Changing a nanobody against a Streptomyces STAS domain protein

The target, a STAS domain-containing protein from Streptomyces, has the sequence: MAIRSTPSESPALLLLALDGELDVLNVGKLSDTVVDALEAGRRHLLVDLTGVTWCDVGSLYTLLGMRHAAIHAGGSLSLTAASDCVHEALDRVRLRGLLPFVERRGRPGDAR

The starting binder, a nanobody (VHH), has the sequence: EVQLVESGGGLVQAGGSLRLSCVASGIIFSSAFLAWYRQPPGNERDWVATIFRHRTYYADSVKGRFTVSRDNAKNTLYLQMNSLEPEDTATYYCWDSRYGIWGQGTLVTVSS

Computed backbone of the complex, before any changes:
């Protein structure tokens, strides 16, 4: 699993993109990235999961843990888009309402 | 093979204190969001506190009274509960974000 961060003109915003498999063994790297970003002053984290080729349920629960940290910092953590396997897993474990997607270009629900 | 075992619950008078423990086997806590949740009788499970590395996060209802901590050498998560109120009566559950797993819980009853 690779993590790409995209600089933003806004100092409070960070975009993160994941590539590869997302599982409980590697999600800790993302957790560190998110918490370090919040400590550095980022508040609004956007996570792009379109490059995720496989994911387990535990890694998705760990995103919820990251969201706890962001909310406590006065910010947010949201998904911009996700691959089919992530969408399927979110629905299977009923996490979609707890891990919100941001709306894109004014079209509600368009995650990809 | 992966297990979380909570202990330390019991009956306590209002104003009292308890320390809960959660011992993990089959996993190592070191890079997870670890959390305590509680389920009051007849109610849904509520988030209580989360720890990641040296950062701690608390629900407003327990802030200032509860302290979450961990001992990585013992693979143990703790919840120190002070100034207990009857509203703190619940079954308390340990949660590891990476695996989305729960222990069986430990009952805390706060009387009078």
């Amino acid at each position: 699993m690779a993590i790409r961060s995209t600089p933003s003109e806004s100092p409070a915003l960070l975009l993160l993109a994941l590539d590869g498999e997302l599982d409980v063994l590697n999600v800790g790297k993302l957790s560190d990235t998110v918490v370090d970003a919040l400590e550095a002053g980022r508040r609004h984290l956007l996570v792009d999961l379109t490059g995720v080729t496989w994911c387990d349920v535990g890694s998705l629960y760990t995103l919820l843990g990251m969201r706890h940290a962001a909310i406590h910092a006065g910010g947010s953590l949201s998904l911009t888009a996700a691959s089919d396997c992530v969408h399927e897993a979110l629905d299977r474990v009923r996490l979609r309402g707890l891990l919100p997607f941001v709306e894109r270009r004014g079209r509600p629900g368009d995650a990809r | 093979e992966v297990q979380l075992v909570e202990s330390g619950g019991g009956l306590v008078q209002a104003g009292g204190s308890l320390r809960l423990s959660c011992v993990a086997s089959g996993i190592i806590f070191s890079s997870a969001f670890l959390a305590w949740y509680r389920q009051p009788p007849g109610n849904e499970r509520d988030w209580v506190a989360t720890i990641f590395r040296h950062r701690t996060y608390y629900a407003d209802s327990v802030k200032g009274r509860f302290t979450v901590s961990r001992d990585n050498a013992k693979n143990t998560l703790y919840l120190q509960m002070n100034s207990l109120e009857p509203e703190d009566t619940a079954t308390y559950y340990c949660w590891d974000s990476r695996y989305g797993i729960w222990g069986q819980g430990t009952l805390v009853t706060v009387s009078s």

The site is mostly helical. It covers target residues from Gly28 to Glu39, including the acidic Asp32, Asp36 and Glu39, and from Gly58 to His72, with Val24 and Leu25 in a loop. The binder meets it with all three CDRs and with framework residues Tyr37 and Trp47. Numbering is sequential along each chain and follows no antibody scheme. All structures and outcomes here come from a structural model and have not been tested by experiment. Each mutant is compared with its parent, the best design up to that point.

Mutant 1. Arg55Gly/Tyr99Met is predicted to bind worse, and the starting design remains the parent. In the parent, Arg55 of CDR2 lies against target Val35 and forms a salt bridge with Glu39, while Tyr99 of CDR3 only grazes target Val24 and Gly58. The model cannot place the mutant reliably. Glycine offers neither charge nor side chain, so the loss of Arg55 is the likelier cause, though the two changes are not separated.

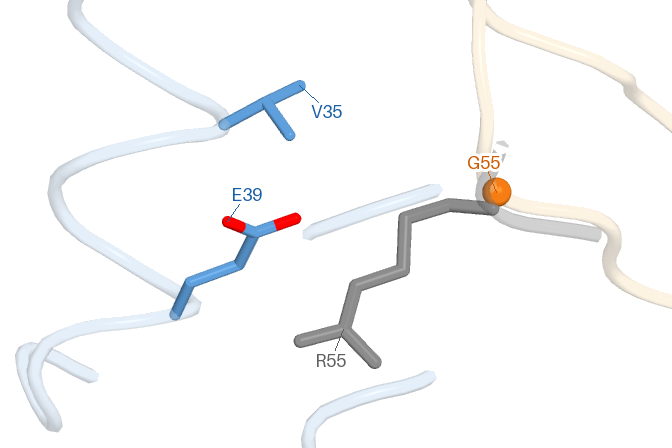
Arg55Gly laid onto the parent's pose near target Val35 and Glu39, with the old side chain gray, the new one orange and target residues blue. In every panel, a dashed line is a polar contact in that particular model; only those that persist from model to model count as bonds in the text.

Mutant 2. Phe33Tyr also has worse predicted binding and is dropped. Phe33, in CDR1, sits in the middle of the site among target Ser31, Val35, Thr62, Gly65 and Met66. With tyrosine there, no dependable pose emerges. The only addition is a hydroxyl, which suggests that this largely nonpolar spot lacks either the room or a hydrogen-bond partner for it.

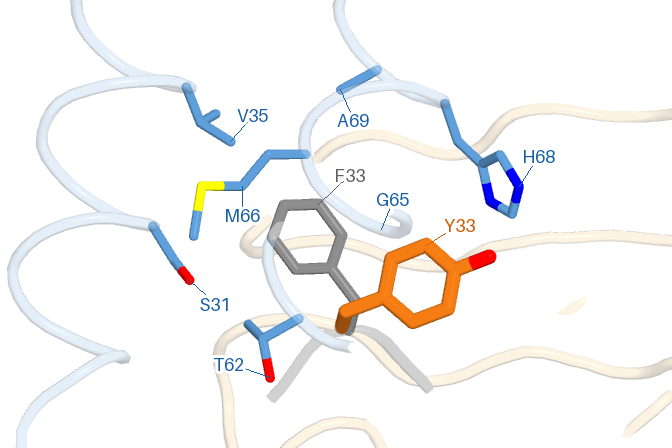
Phe33Tyr laid onto the parent's pose among target Ser31, Val35, Thr62, Gly65, Met66, His68 and Ala69.

Mutant 3. With Phe52Ala/Arg53Lys, the nanobody is predicted to bind worse, so the parent stays. Of these CDR2 residues, Phe52 covers target Ser31 and Val35, and Arg53 pairs with target Asp32. The mutant's placement is uncertain. Lysine keeps the positive charge whereas alanine gives up the whole ring, so lost packing at position 52 is the more plausible explanation.

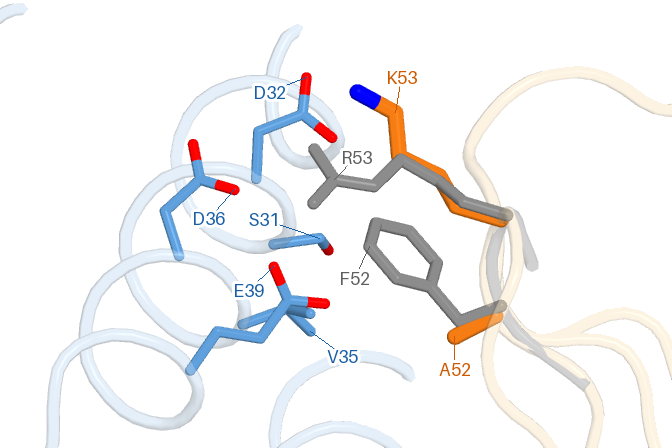
Phe52Ala/Arg53Lys laid onto the parent's pose beside target Ser31, Asp32, Val35, Asp36 and Glu39.

Mutant 4. Phe33Pro is predicted to bind worse and is set aside. The ring that reaches from target Ser31 and Val35 across to Thr62, Gly65 and Met66 is gone, and the model finds no convincing complex. Proline probably cannot fill that space, and it may distort the CDR1 backbone as well.

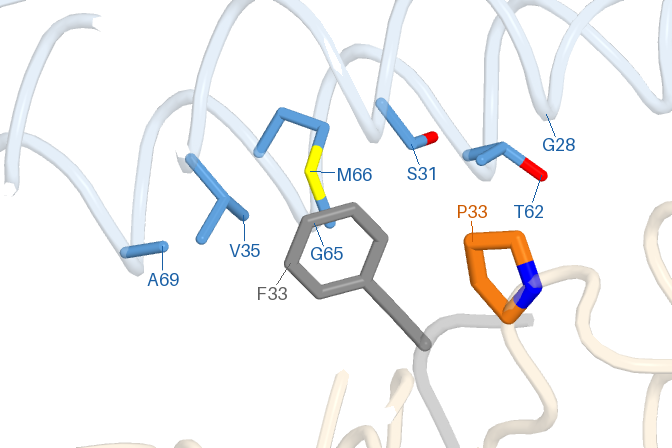
Phe33Pro with target Gly28, Ser31, Val35, Thr62, Gly65, Met66 and Ala69.

Mutant 5. Ser31Asn/Tyr57Phe is predicted to bind better and becomes the parent. Binder position 31, in CDR1, has no lasting contact with the target as either serine or asparagine. In CDR2, Tyr57 rests on target Ala69 and His72, whereas Phe57 only brushes Val35. A ring without a hydroxyl may suit these mostly nonpolar neighbors, but the contacts do not explain the gain, and neither change can be credited alone.

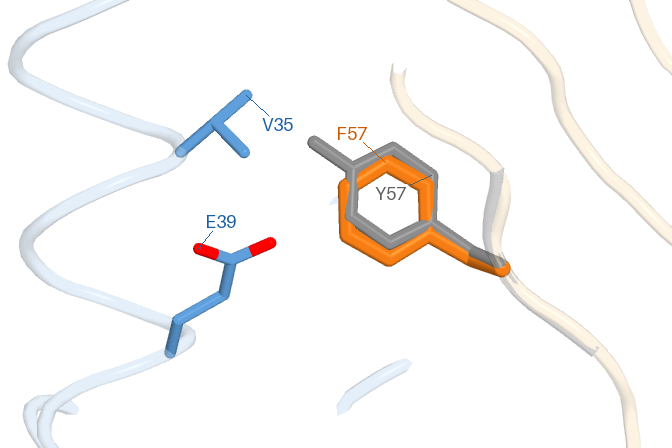
Tyr57Phe near target Val35 and Glu39, with the old binder laid onto the new pose.

Mutant 6. Phe52Tyr/Tyr99Asn is predicted to bind better again, and both changes are carried forward. Tyr52 keeps phenylalanine's contacts with target Ser31 and Val35, leans against Asp32, and adds hydrogen bonds to Asp32 and the backbone of Gly28. Position 99 just skims target Tyr61 before and after. Elsewhere, binder Asn31 now meets target Gly28, and binder Trp95 reaches Leu64. The new hydroxyl is the likely source of the gain, since it finds polar partners while the ring stays packed, although Asn99 may contribute.

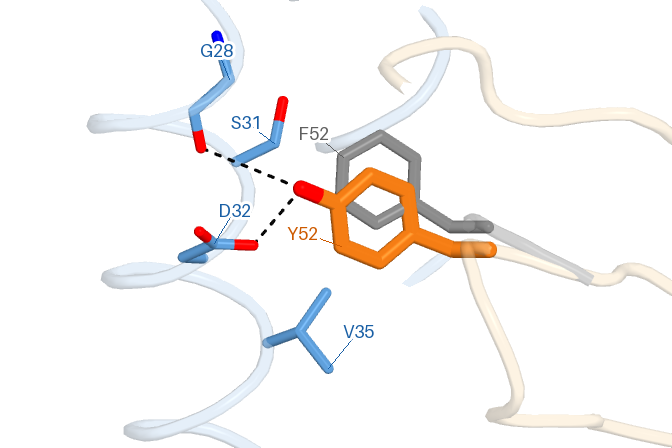
Phe52Tyr with target Gly28, Ser31, Asp32 and Val35.

Mutant 7. Phe33Tyr, this time on the new parent, is predicted to bind far worse and is not kept. Phe33 now touches target Ala69 as well as Ser31, Val35, Thr62, Gly65 and Met66, and the tyrosine version again cannot be placed with confidence. The comparison with position 52 is instructive: the same added hydroxyl finds partners there, but here it probably crowds an already close fit.

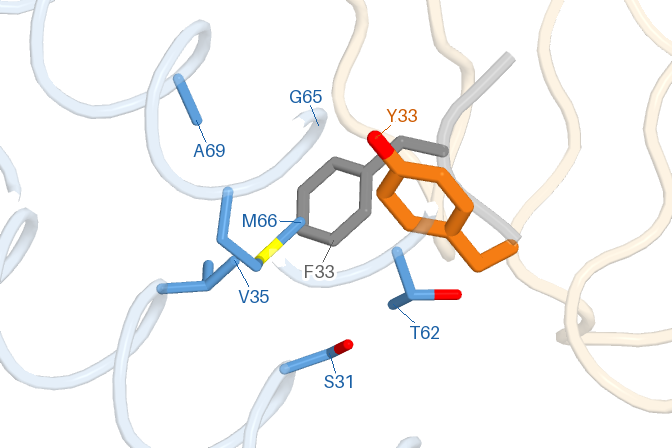
Phe33Tyr with target Ser31, Val35, Thr62, Gly65, Met66 and Ala69.

Mutant 8. For Ser97Gln, predicted binding is much worse, and the parent is unchanged. Ser97 of CDR3 lies in light contact with target Gly58, Tyr61, Thr62 and Gly65. The mutant has no reliable pose. Serine probably suits this position because it is small, letting the loop sit close to the helix where glutamine would get in the way.

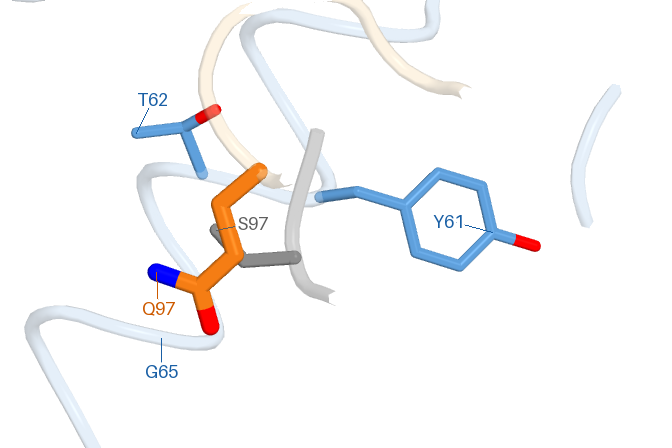
Ser97Gln with target Tyr61, Thr62 and Gly65.

Mutant 9. Tyr52Arg/Arg55Glu is predicted to bind far worse and is discarded. In the parent, Tyr52 combines packing with hydrogen bonds to target Gly28 and Asp32, and Arg55 lies over Val35 with salt bridges to Asp36 and Glu39. The model settles on no clear arrangement for the mutant. Glutamate at 55 would face an acidic patch and probably be repelled, and arginine at 52 gives up the aromatic ring. Either could account for the result.

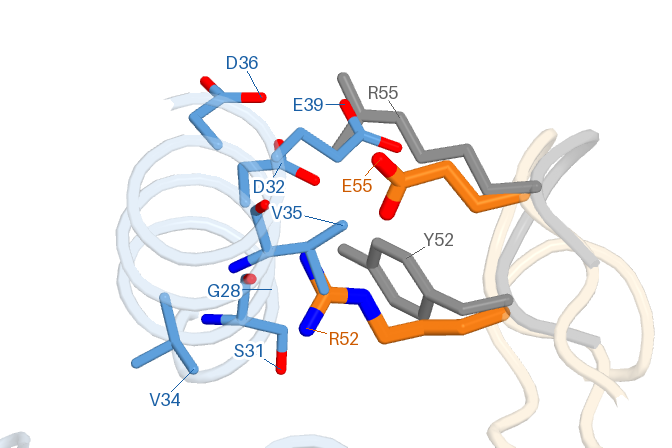
Tyr52Arg/Arg55Glu laid onto the parent's pose along target Gly28, Ser31, Asp32, Val34, Val35, Asp36 and Glu39.

Mutant 10. Arg53Ala/Gly100Asn is predicted to bind about as well as the parent, which is retained. Ala53 loses the salt bridge to target Asp32 and makes no steady contact in its place. In CDR3, Asn100 rests against target Tyr61, which Gly100 hardly reaches, and binder Asn31 loses its contact with Gly28. Either the salt bridge is worth little, or the new contact at Tyr61 offsets its loss.

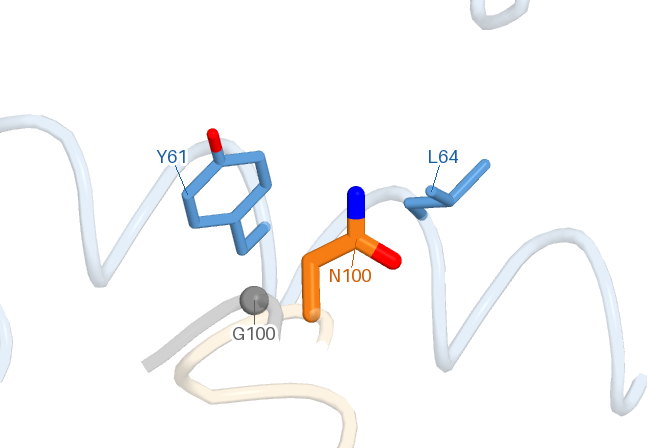
Gly100Asn with target Tyr61 and Leu64.

Mutant 11. Tyr52Leu/Arg53Met is predicted to bind far worse, so neither change is kept. The parent's hydrogen bonds from Tyr52 to target Gly28 and Asp32, and its salt bridge from Arg53 to Asp32, are beyond these nonpolar side chains, and no trustworthy pose results. Since mutant 10 manages without Arg53, the loss of Tyr52 probably matters more. It may also be costly to leave Asp32 without either partner.

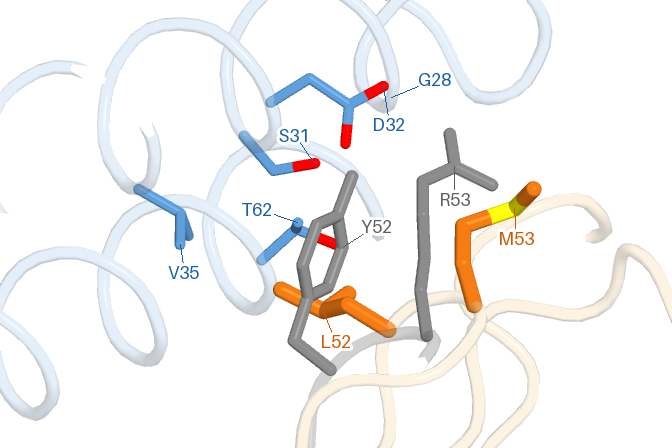
Tyr52Leu/Arg53Met with target Gly28, Ser31, Asp32, Val35 and Thr62.

Mutant 12. Tyr52His on its own is predicted to bind worse, and tyrosine stays. His52 touches and hydrogen-bonds to target Ser31, but it loses the bonds to Gly28 and Asp32 and the packing against Asp32 and Val35. This single change shows that the residue at 52 matters in its own right. A smaller polar ring apparently cannot span the same stretch of helix.

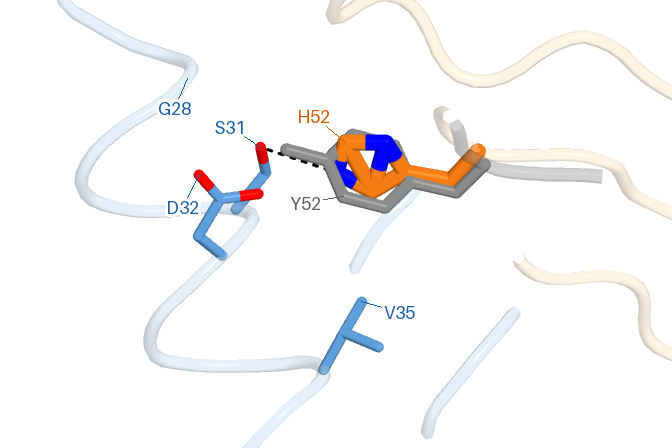
Tyr52His with target Gly28, Ser31, Asp32 and Val35.

Mutant 13. The pair Arg55Asn/Ser97Gln has far worse predicted binding and is dropped. Neutral asparagine cannot replace the salt bridges from Arg55 to target Asp36 and Glu39, and glutamine again adds bulk where Ser97 skirts Tyr61, Thr62 and Gly65. The complex is not modelled with confidence. Ser97Gln alone is enough for such a drop in mutant 8, so little is learned about position 55.

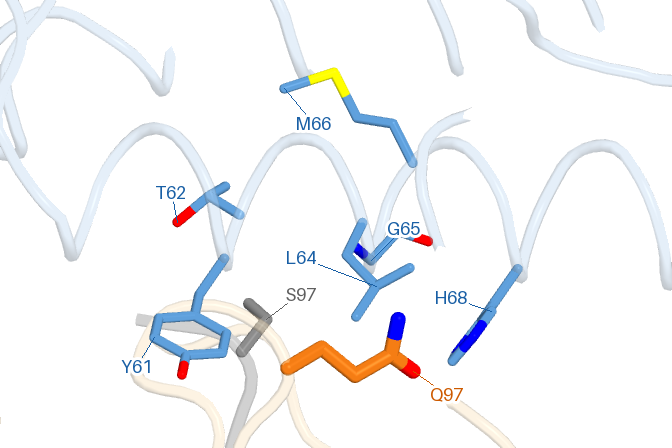
Ser97Gln laid onto the parent's pose near target Tyr61, Thr62, Leu64, Gly65, Met66 and His68.

Mutant 14. Ser30Asp is predicted to bind far better and becomes the parent. Neither serine nor aspartate at this CDR1 position makes steady contact with the target, and the differences appear elsewhere. Framework residues Tyr37 and Trp47 gain packing against target His68, and Trp47 also hydrogen-bonds to it. Meanwhile Trp47 leaves target His72, and binder Asn31 leaves Gly28. Asp30 may alter the loop and so the seating of the whole nanobody, but the contacts do not show how.

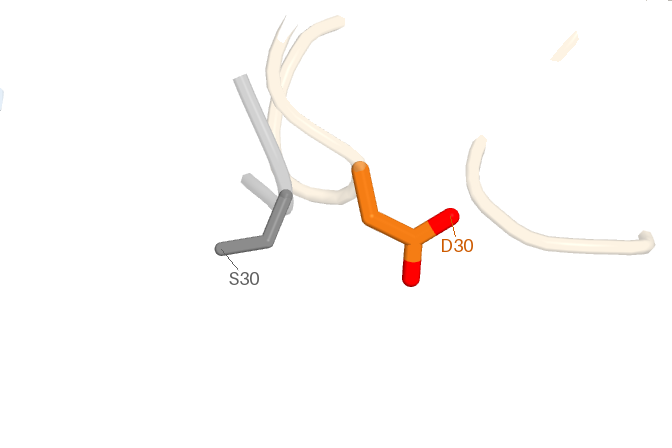
Ser30Asp, with no target residue close enough to be drawn.

Mutant 15. With Thr50Asn/Thr56Tyr in CDR2, binding is predicted to be far worse, and the parent stands. Thr50 lies against target His68 and hydrogen-bonds to it, while Thr56 makes only glancing contact with His72. The model gives the mutant no secure placement. Asparagine may upset the fit around His68, or the large tyrosine may crowd the area near His72, and the two effects cannot be told apart.

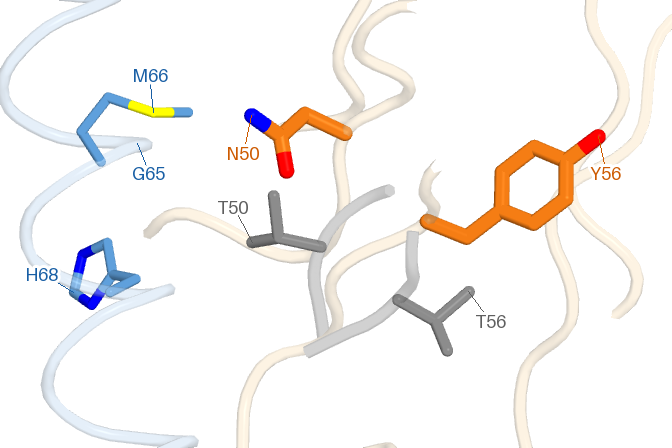
Thr50Asn/Thr56Tyr with target Gly65, Met66 and His68.

Mutant 16. Tyr58Pro/Ser97Asp is predicted to bind far worse and is not carried forward. In CDR2, Pro58 keeps the backbone hydrogen bond to target His72 and adds side-chain contact with it. Asp97 presses against target Tyr61 and Thr62 and hydrogen-bonds to Thr62, where serine sits only lightly. However, binder Trp95 loses its packing against target Leu64 and Gly65. A larger residue at 97 may push CDR3 off the helix, which would agree with the glutamine mutants, though proline could also be responsible. New local contacts need not improve the interface as a whole.

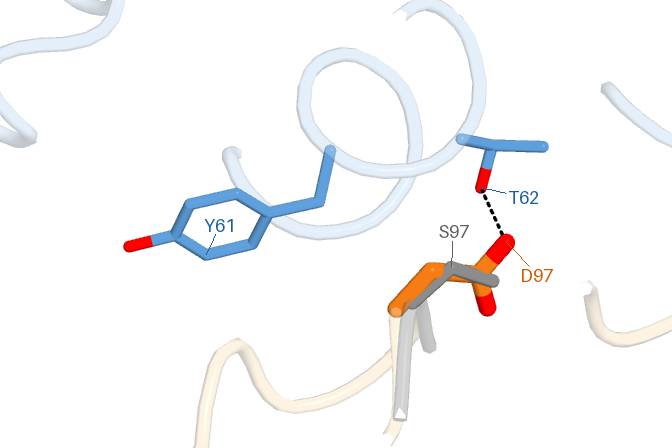
Ser97Asp with target Tyr61 and Thr62.

The best design is mutant 14, which carries Ser30Asp/Ser31Asn/Phe52Tyr/Tyr57Phe/Tyr99Asn. It has a confidently modelled interface and is predicted to bind far better than the starting nanobody.

Its sequence is: EVQLVESGGGLVQAGGSLRLSCVASGIIFDNAFLAWYRQPPGNERDWVATIYRHRTFYADSVKGRFTVSRDNAKNTLYLQMNSLEPEDTATYYCWDSRNGIWGQGTLVTVSS

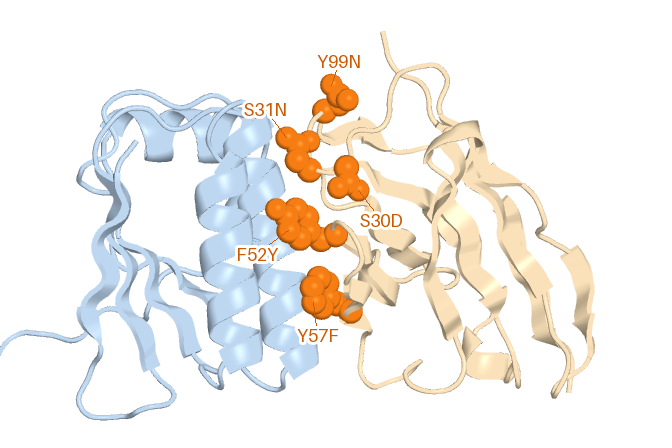
The whole final complex, with the target pale blue, the binder pale orange and the side chains that differ from the start as orange spheres.

Against this target, the predictions favor a central nonpolar ring with polar partners around it. Binder position 33 is best as phenylalanine, set among target Ser31, Thr62, Gly65 and Met66. Position 52 favors tyrosine, which covers target Ser31 and Val35 while hydrogen-bonding to Asp32. Arginine at 55 complements target Asp36 and Glu39, although it is only ever changed alongside another residue. The salt bridge from Arg53 to Asp32 appears less essential.

On the other helical stretch, target His68 takes hydrogen bonds and packing from binder Tyr37, Trp47 and Thr50. Target His72 is held by binder Phe57, the backbone of Tyr58 and framework Lys63. In CDR3, Trp95 spreads over target Tyr61, Leu64, Gly65 and His68, Arg98 meets Val24, and position 97 favors the small serine. Aspartate at binder position 30 is strongly favored despite lying outside the contact surface.

The predictions argue against tyrosine or proline at 33, histidine or nonaromatic residues at 52, and larger side chains at 97. Less firmly, they argue against removing or reversing the charge at 55 and disturbing Thr50 and Thr56 together.